Designing a nanobody against PqqD

The target is coenzyme PQQ synthesis protein D (PqqD) from Bacillota, or possibly one domain of it: MKYAIQPGVLLETVCDEHLLIATGEARGKVPYVKNLNETGAWFWQLFEKQLDLAQIEQQAIQTFHISAEQAHNALTAFFGKLQNDGYLIVPKE

The starting nanobody, numbered sequentially along its chain, is: QVQLVESGGGLVQAGGSLKVSCAASGRSVSNLDFAWFRQAPGKEREFVSGILGEFLLLYADSVKGRFTISRDNTKNTVSLQMDSLKPEDTAVYYCAATTGLPGDYDSPSEYDYWGQGTQVTVSS

Here is the predicted structure of the unmutated complex.
């Protein structure tokens, strides 16, 4: 599964809080501002660098010293939730 | 500042279950990464379980399959459900939290905020 950021969604950092906010076309597609903690923001920023899911999993394994199964399960759940809420999309091929 | 208060400790027989909870104040639990550590008499404090971000759930091998960490944003708590308890689980259980990225998640030095601990005693 390859995810892309919903066009118009931005990550803004204010007073040590990370907020996913909708701008432009995204405002009708995103239900509310979403707070991410430092760890959540770290994962999001890898999408901003256009890493695919496998590359992000490798970064998680290296950063947190977790198993591939742990990284896959965590990222699948996290990114699936973000897609359901409109922050990420799955582009049609 | 973040304050953490553990509760739910007690005496339980081997094979039993217990739930410990960590109430946070000063910040929403959604803005923190959490871990449970435990310390038995004469031993070093050891990692038990962690919840990083929304979905990265971590467990020490010794408790995997028996313990479940969860977060309740409405109550602003993090809980550890402990099933199939063994005498070797006897310890003081500490809740810990950080606003930073805890790369070495099983190291106590990664966490800035600590509760006072709650005693869990598992009898034979």
């Amino acid at each position: 599964m390859k995810y892309a950021i919903q066009p118009g969604v931005l990550l803004e950092t204010v007073c040590d809080e990370h907020l996913l906010i909708a701008t432009g076309e995204a405002r009708g597609k995103v239900p509310y501002v979403k707070n991410l903690n430092e760890t959540g923001a770290w994962f999001w920023q890898l999408f901003e660098k256009q890493l695919d899911l496998a590359q992000i999993e490798q970064q998680a394994i290296q950063t947190f010293h977790i198993s591939a199964e742990q990284a896959h399960n965590a990222l699948t759940a996290f990114f699936g939730k973000l897609q359901n809420d409109g922050y990420l999309i799955v582009p049609k091929e | 500042q973040v304050q953490l208060v553990e509760s739910g400790g007690g005496l339980v027989q081997a094979g039993g279950s217990l739930k410990v909870s960590c109430a946070a104040s000063g910040r929403s639990v959604s803005n923190l990464d959490f871990a449970w550590f435990r310390q038995a008499p004469g031993k070093e404090r050891e990692f038990v379980s962690g919840i990083l971000g929304e979905f990265l759930l971590l467990y020490a091998d010794s408790v995997k399959g028996r313990f479940t960490i969860s977060r309740d944003n409405t109550k602003n708590t993090v809980s550890l459900q402990m099933d199939s308890l063994k005498p070797e689980d006897t310890a003081v259980y500490y809740c810990a939290a950080t606003t930073g990225l805890p790369g070495d998640y099983d190291s106590p030095s990664e966490y800035d905020y600590w509760g006072q601990g709650t005693q869990v005693t598992v009898s034979s």

All structures and effects are computed, with outcomes drawn from comparisons of predicted interfaces rather than from measurements.

The first trial, Asp33Ser/Gly53Pro/Gly100Glu, is predicted to bind far worse than the starting nanobody, which remains the baseline. The binder's Asp33, in CDR1, hydrogen-bonds to the target's Asn37 and Thr39, and a shorter serine may not reach both. Proline also constrains the CDR2 backbone, while the new CDR3 glutamate could repel the target's Glu38. The variant yields no reliable complex, so these explanations remain untested.

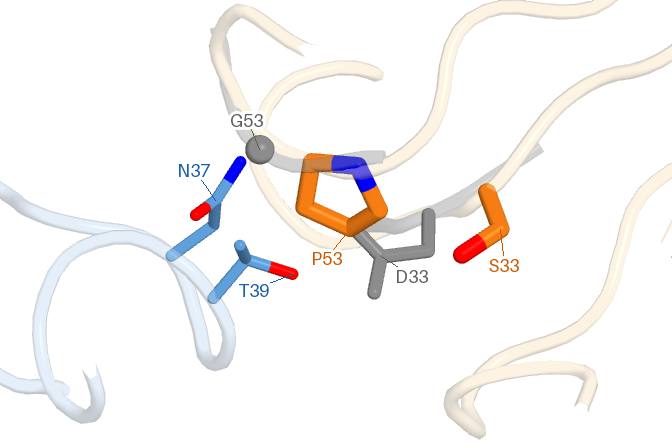
Gly53Pro and Asp33Ser near the target's Asn37 and Thr39, with old side chains in gray, new ones in orange and target residues in blue. Here and below, any dashes link polar atoms that lie close in one sampled model; the description keeps to bonds found in a majority of the models.

Phe55Trp/Leu58Glu, both in CDR2, is expected to reduce affinity sharply and is discarded. In the baseline, Phe55 rests against the target's helical Ala77, Phe78 and Lys81, while Leu58 grazes its Ile66 and Gln70. The variant's position on the target is uncertain. Tryptophan may be too bulky, or glutamate poorly suited to a hydrophobic neighbor.

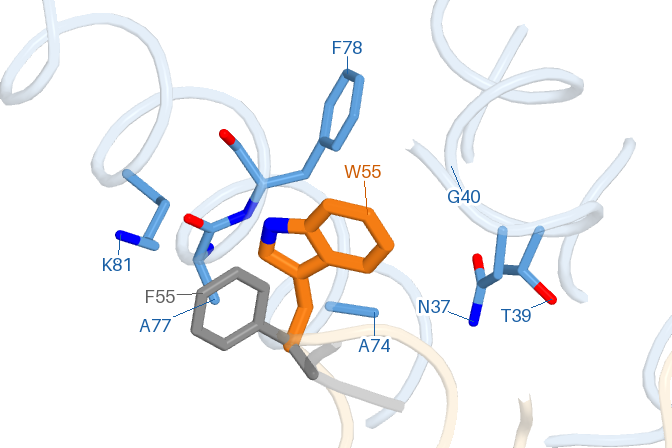
Phe55Trp with the target's Ala74, Ala77, Phe78 and Lys81.

Ser30Leu/Leu56Trp/Tyr105Ser is predicted to bind much more weakly, so the baseline stands. Binder residues Leu56 and Tyr105 both cover the target's Phe64 and Ile66, and Leu56 also reaches its Ala74. Enlarging one while shrinking the other could spoil this nonpolar fit. Ser30 only brushes the target's Asn35 and Asn37. Without a dependable model of the variant, no single edit can be blamed.

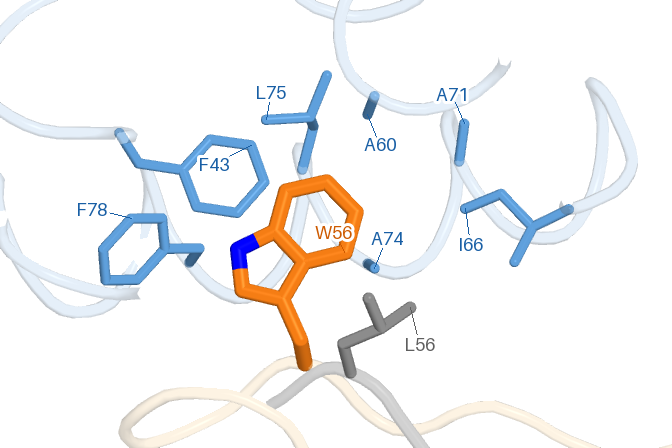
Leu56Trp among the target's Phe43, Ile66, Ala74 and Phe78.

Asn31Thr/Gly103Arg is expected to enhance affinity greatly and becomes the baseline. In CDR1, Thr31 gives up the asparagine's hydrogen bond to the target's Asn35, keeping only slight contact. In CDR3, Arg103 lies against the target's Thr63, which glycine scarcely touched. Arginine's long hydrocarbon stem can supply packing that glycine cannot, although the gain belongs to the pair of edits.

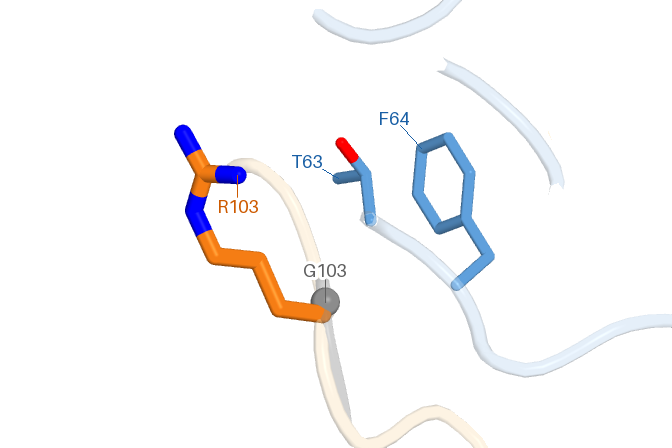
Gly103Arg beside the target's Thr63 and Phe64.

Arg27Lys/Phe55Pro is predicted to be very harmful and is dropped. The binder's Arg27 lightly touches the target's Asp16, whereas lysine finds no stable partner. Pro55 retains contact with the target's Ala74 and Phe78 and adds its Phe43, but loses Ala77 and Lys81. The binder's Glu54 and Leu56 also gain contacts, suggesting that CDR2 settles differently. New contacts need not make a better interface.

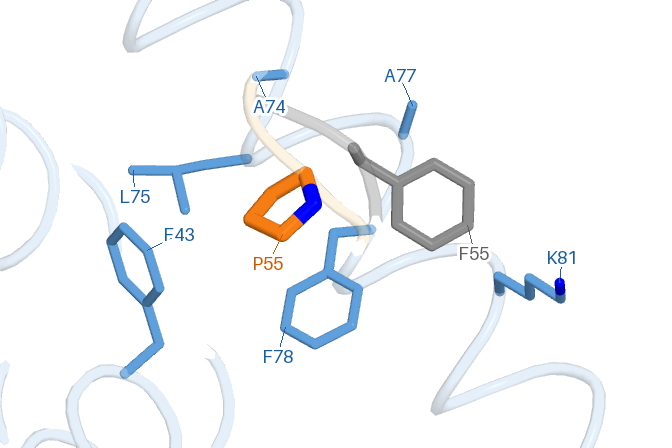
Phe55Pro with the target's Phe43, Ala74, Ala77, Phe78 and Lys81.

With Leu32Gly/Leu101Gly, the nanobody is predicted to bind far worse, and neither edit is kept. Leu101 in CDR3 nestles against the target's Glu38, Thr39, Trp42 and Phe64, a surface that glycine has no side chain to cover. The binder's Leu32 bonds to the target's Asn37 through its backbone. Glycine could still do that, but might loosen CDR1. No convincing complex emerges to distinguish these possibilities.

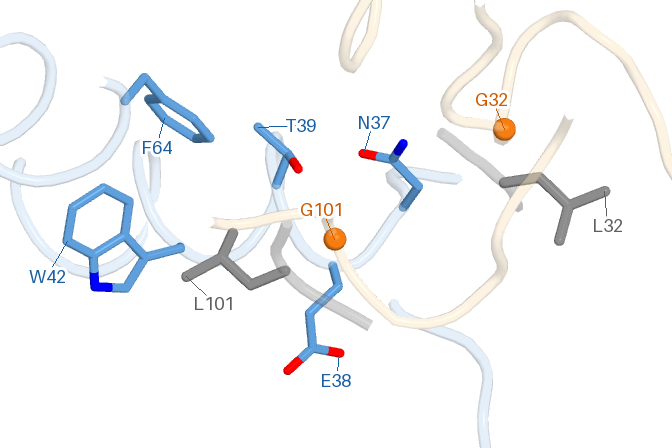
Leu101Gly and Leu32Gly with the target's Asn37, Glu38, Thr39, Trp42 and Phe64.

Gly53Ala/Tyr105Glu is expected to reduce affinity substantially, leaving the baseline unchanged. Ala53 packs against the target's Thr39, and Glu105 against its Phe64, where both old residues make only light contact in this baseline. However, the binder's Phe55 trades the target's Ala77 and Lys81 for Phe43 and Leu75, and its Leu101 loses the target's Glu38. These shifts, or the cost of placing a charge against a nonpolar ring, may outweigh the added packing.

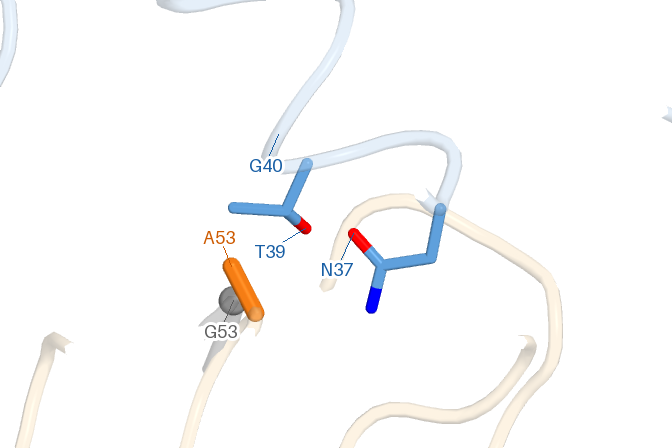
Gly53Ala near the target's Asn37, Thr39 and Gly40.

Ser30Thr/Asp33His/Thr99Val is predicted to bind more tightly, and all three edits enter the baseline. The binder's His33 packs against the target's Asn37 and Glu38 and hydrogen-bonds to both the side chain and backbone of its Thr39. Histidine offers a flat ring as well as polar atoms, and replacing aspartate removes a negative charge near Glu38.

Thr30 preserves a backbone-to-backbone bond with the target's Asn37, while Val99 makes only glancing contacts. Elsewhere, the binder's Leu52 gains a backbone bond to Asn37, Leu58 meets the target's Ile66, and Leu101 loses Thr39. His33 is a plausible source of the gain, but it is not tested alone.

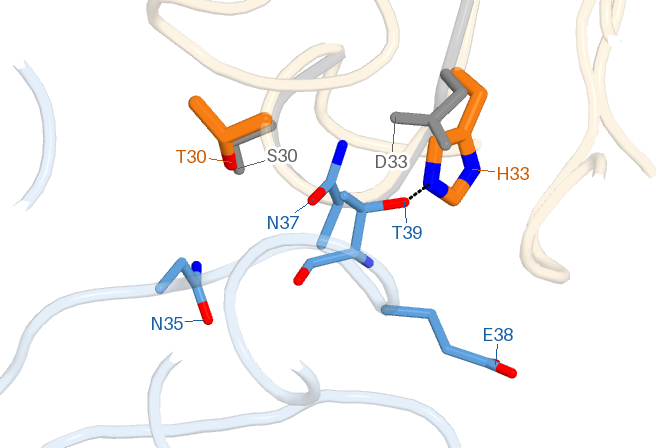
Asp33His and Ser30Thr with the target's Asn35, Asn37, Glu38 and Thr39.

Arg27Tyr/Leu32Asn/Val99Ile is predicted to bind much worse and is set aside. In the current baseline, the binder's Arg27 forms a salt bridge with the target's Asp16, which neutral tyrosine cannot reproduce. The other edits alter Leu32, whose backbone bonds to the target's Asn37, and the lightly engaged Val99. The variant cannot be placed with confidence, and any of the three could contribute.

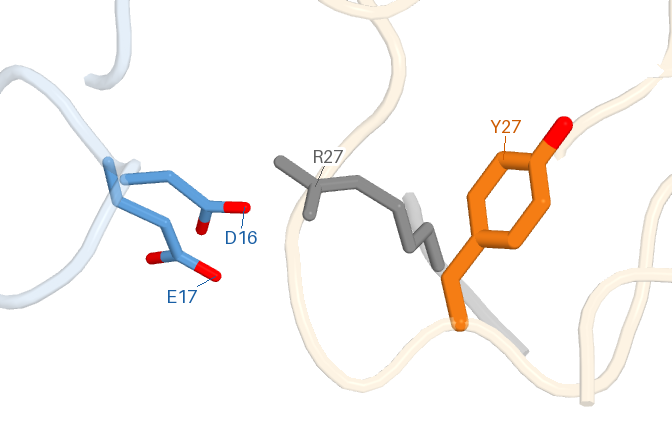
Arg27Tyr, laid onto the earlier design's pose, near the target's Asp16 and Glu17.

Arg27Trp on its own is expected to reduce affinity markedly, so arginine stays. No trustworthy complex is obtained, but this time the effect traces to one position. Tryptophan puts a large, uncharged ring where a flexible positive side chain paired with the target's Asp16.

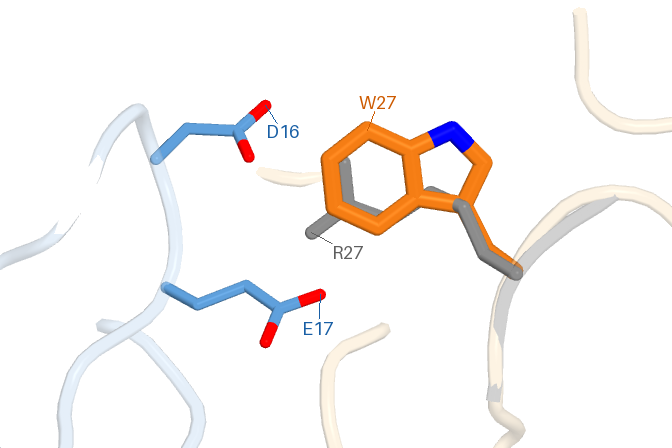
Arg27Trp, superimposed on the earlier design's pose, near the target's Asp16 and Glu17.

Arg27His is also predicted to be very harmful and is not adopted. Its binding geometry is again unresolved. Histidine is shorter than arginine and mostly uncharged at neutral pH, making it a poor salt-bridge partner for the target's Asp16. Together with the earlier lysine variant, this suggests that arginine's reach and shape matter along with its charge, although lysine came with a second edit.

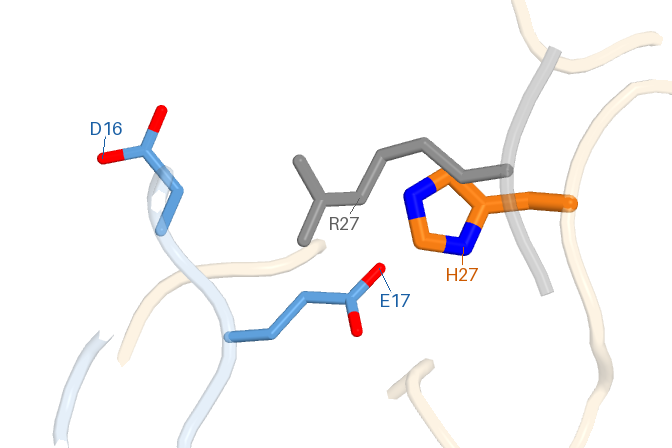
Arg27His beside the target's Asp16 and Glu17.

Phe55Leu/Leu56Asp is predicted to bind far more weakly, and the baseline holds. These CDR2 residues together cover the target's Phe64, Ile66, Ala74, Ala77, Phe78 and Lys81. Leucine keeps position 55 hydrophobic, but aspartate at 56 would have to shed water against a nonpolar surface. That makes it the likelier cause, though there is no reliable structure to confirm this.

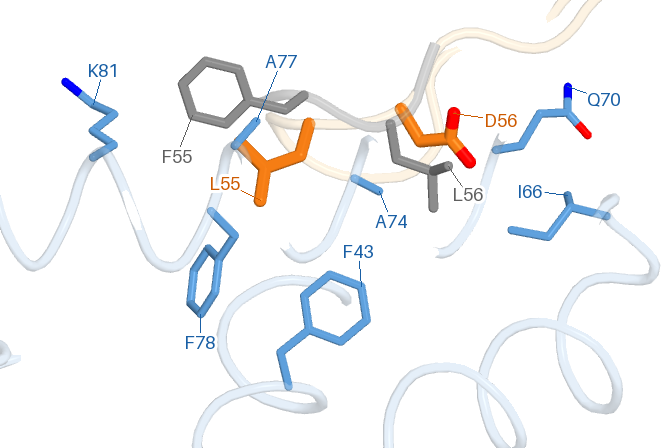
Phe55Leu/Leu56Asp with the target's Ile66, Ala74, Ala77, Phe78 and Lys81.

Gly53Thr is predicted to be helpful and is carried into the baseline. Where glycine barely reached the target's Asn37, threonine packs against its Thr39 and Phe43, apparently filling spare room with a small branched side chain. The gain comes even though the binder's Glu54 loses its salt bridge to the target's Lys34 and Leu58 loses contact with Ile66. Position 53 therefore need not be glycine, and the earlier losses with proline and alanine may reflect those particular residues or their accompanying edits.

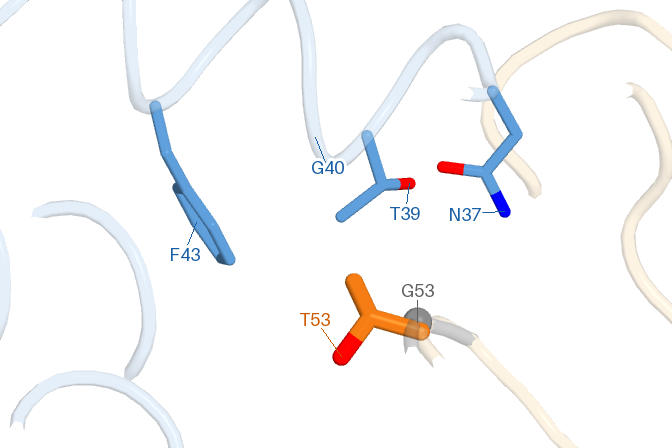
Gly53Thr with the target's Asn37, Thr39, Gly40 and Phe43.

Leu52Gly/Gly100Pro is expected to reduce affinity considerably and is rejected. The binder's Gly52 keeps the backbone bond to the target's Asn37 but loses leucine's packing against Phe64. Pro100, like glycine, only skims the target's Glu38, and the binder's Thr31 loses contact with the target's Glu17. Uncovering Phe64 is a reasonable explanation, though proline may also strain CDR3.

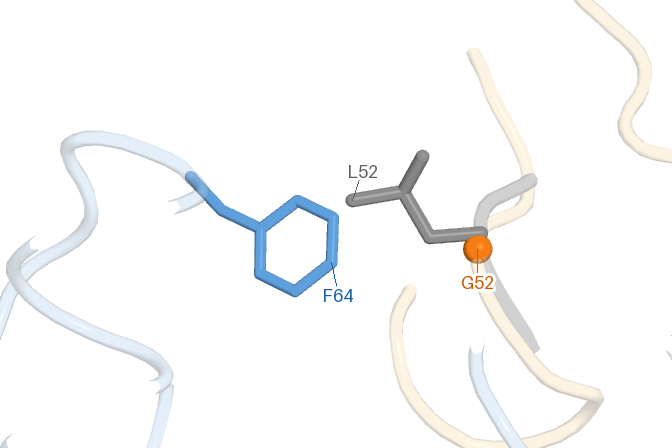
Leu52Gly beside the target's Phe64.

Phe55Val/Leu56Phe/Leu101Ile is predicted to leave affinity about the same, so the baseline is retained. Val55 still meets the target's Ala77 and Phe78 but loses Ala74 and Lys81, while the larger Phe56 adds its Phe43 and Phe64. Ile101 keeps leucine's contacts and adds the target's Thr39. The binder's Thr53 also reaches Phe78, and its Glu54 regains the salt bridge to Lys34. Hydrophobic bulk can apparently be redistributed here, with growth at one position perhaps offsetting shrinkage at the next.

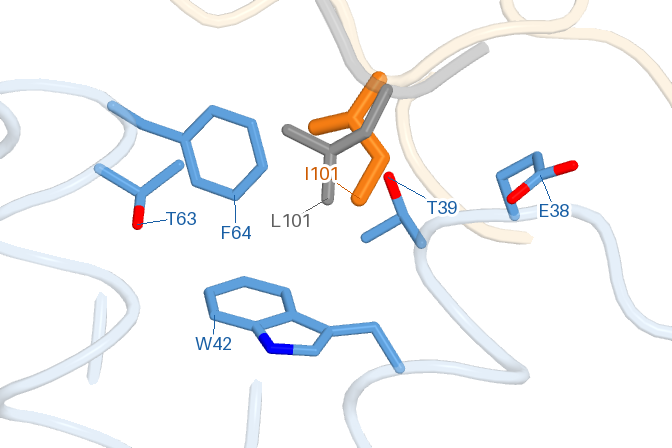
Leu101Ile with the target's Glu38, Thr39, Trp42 and Phe64.

Thr53Asn/Val99Asn/Arg103Tyr is predicted to bind much worse and is not kept. The binder's Asn53 holds on to the target's Phe43 but loses Thr39, which Leu101 picks up. Tyr103 packs on the target's Thr63 as arginine did, and Asn99 no longer brushes its Asp16. The salt bridge from the binder's Arg27 to Asp16 also disappears, although residue 27 is unchanged. This indirect loss and the poorer coverage at 53 may both contribute.

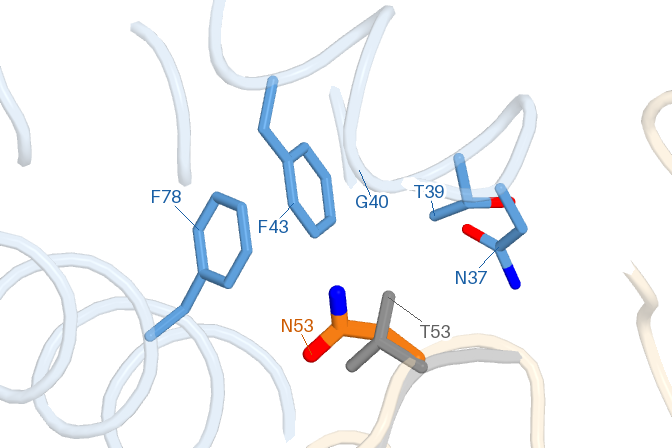
Thr53Asn with the target's Asn37, Thr39, Phe43 and Phe78.

The best design overall carries Ser30Thr/Asn31Thr/Asp33His/Gly53Thr/Thr99Val/Gly103Arg. It has a confidently modelled interface and is predicted to bind far better than the starting nanobody.

Its sequence is: QVQLVESGGGLVQAGGSLKVSCAASGRSVTTLHFAWFRQAPGKEREFVSGILTEFLLLYADSVKGRFTISRDNTKNTVSLQMDSLKPEDTAVYYCAATVGLPRDYDSPSEYDYWGQGTQVTVSS

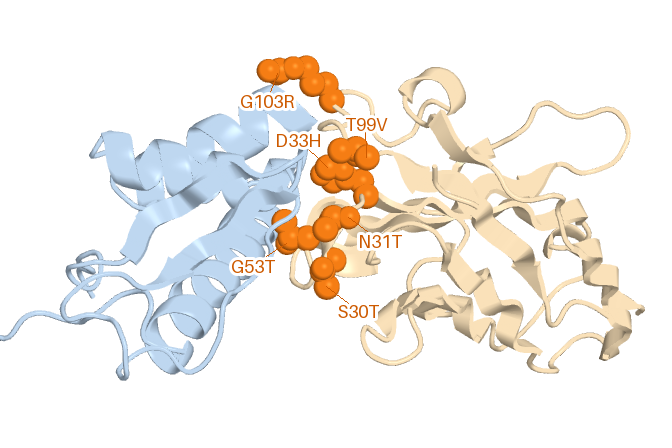
The final complex, with the target in pale blue, the binder in pale orange and side chains that differ from the start as orange spheres.

The predictions favor a binder that combines polar anchoring with close hydrophobic packing. On the polar side, they favor arginine at binder position 27 to pair with the target's Asp16, and backbone hydrogen bonds from positions 30, 32 and 52 to its Asn37. The best design also sets Thr31 against the target's Glu17 and Asn35, and His33 against its Asn37, Glu38 and Thr39. Threonine at binder position 53, facing Thr39 and Phe43, is the one improvement established by a single edit.

On the nonpolar side, the predictions favor hydrophobic residues at binder positions 52, 55, 56 and 101, covering the target's Trp42, Phe64, Ile66, Ala74, Ala77 and Phe78, with some freedom to trade size between 55 and 56. The binder's Arg103 and Tyr105 extend this coverage over the target's Thr63 and Phe64. Replacing Arg27 is the clearest thing to avoid. On the weaker evidence of combined edits, the predictions also disfavor glycine in place of the interface leucines, proline at 53, 55 or 100, tryptophan at 55 or 56, and acidic side chains against the hydrophobic patch.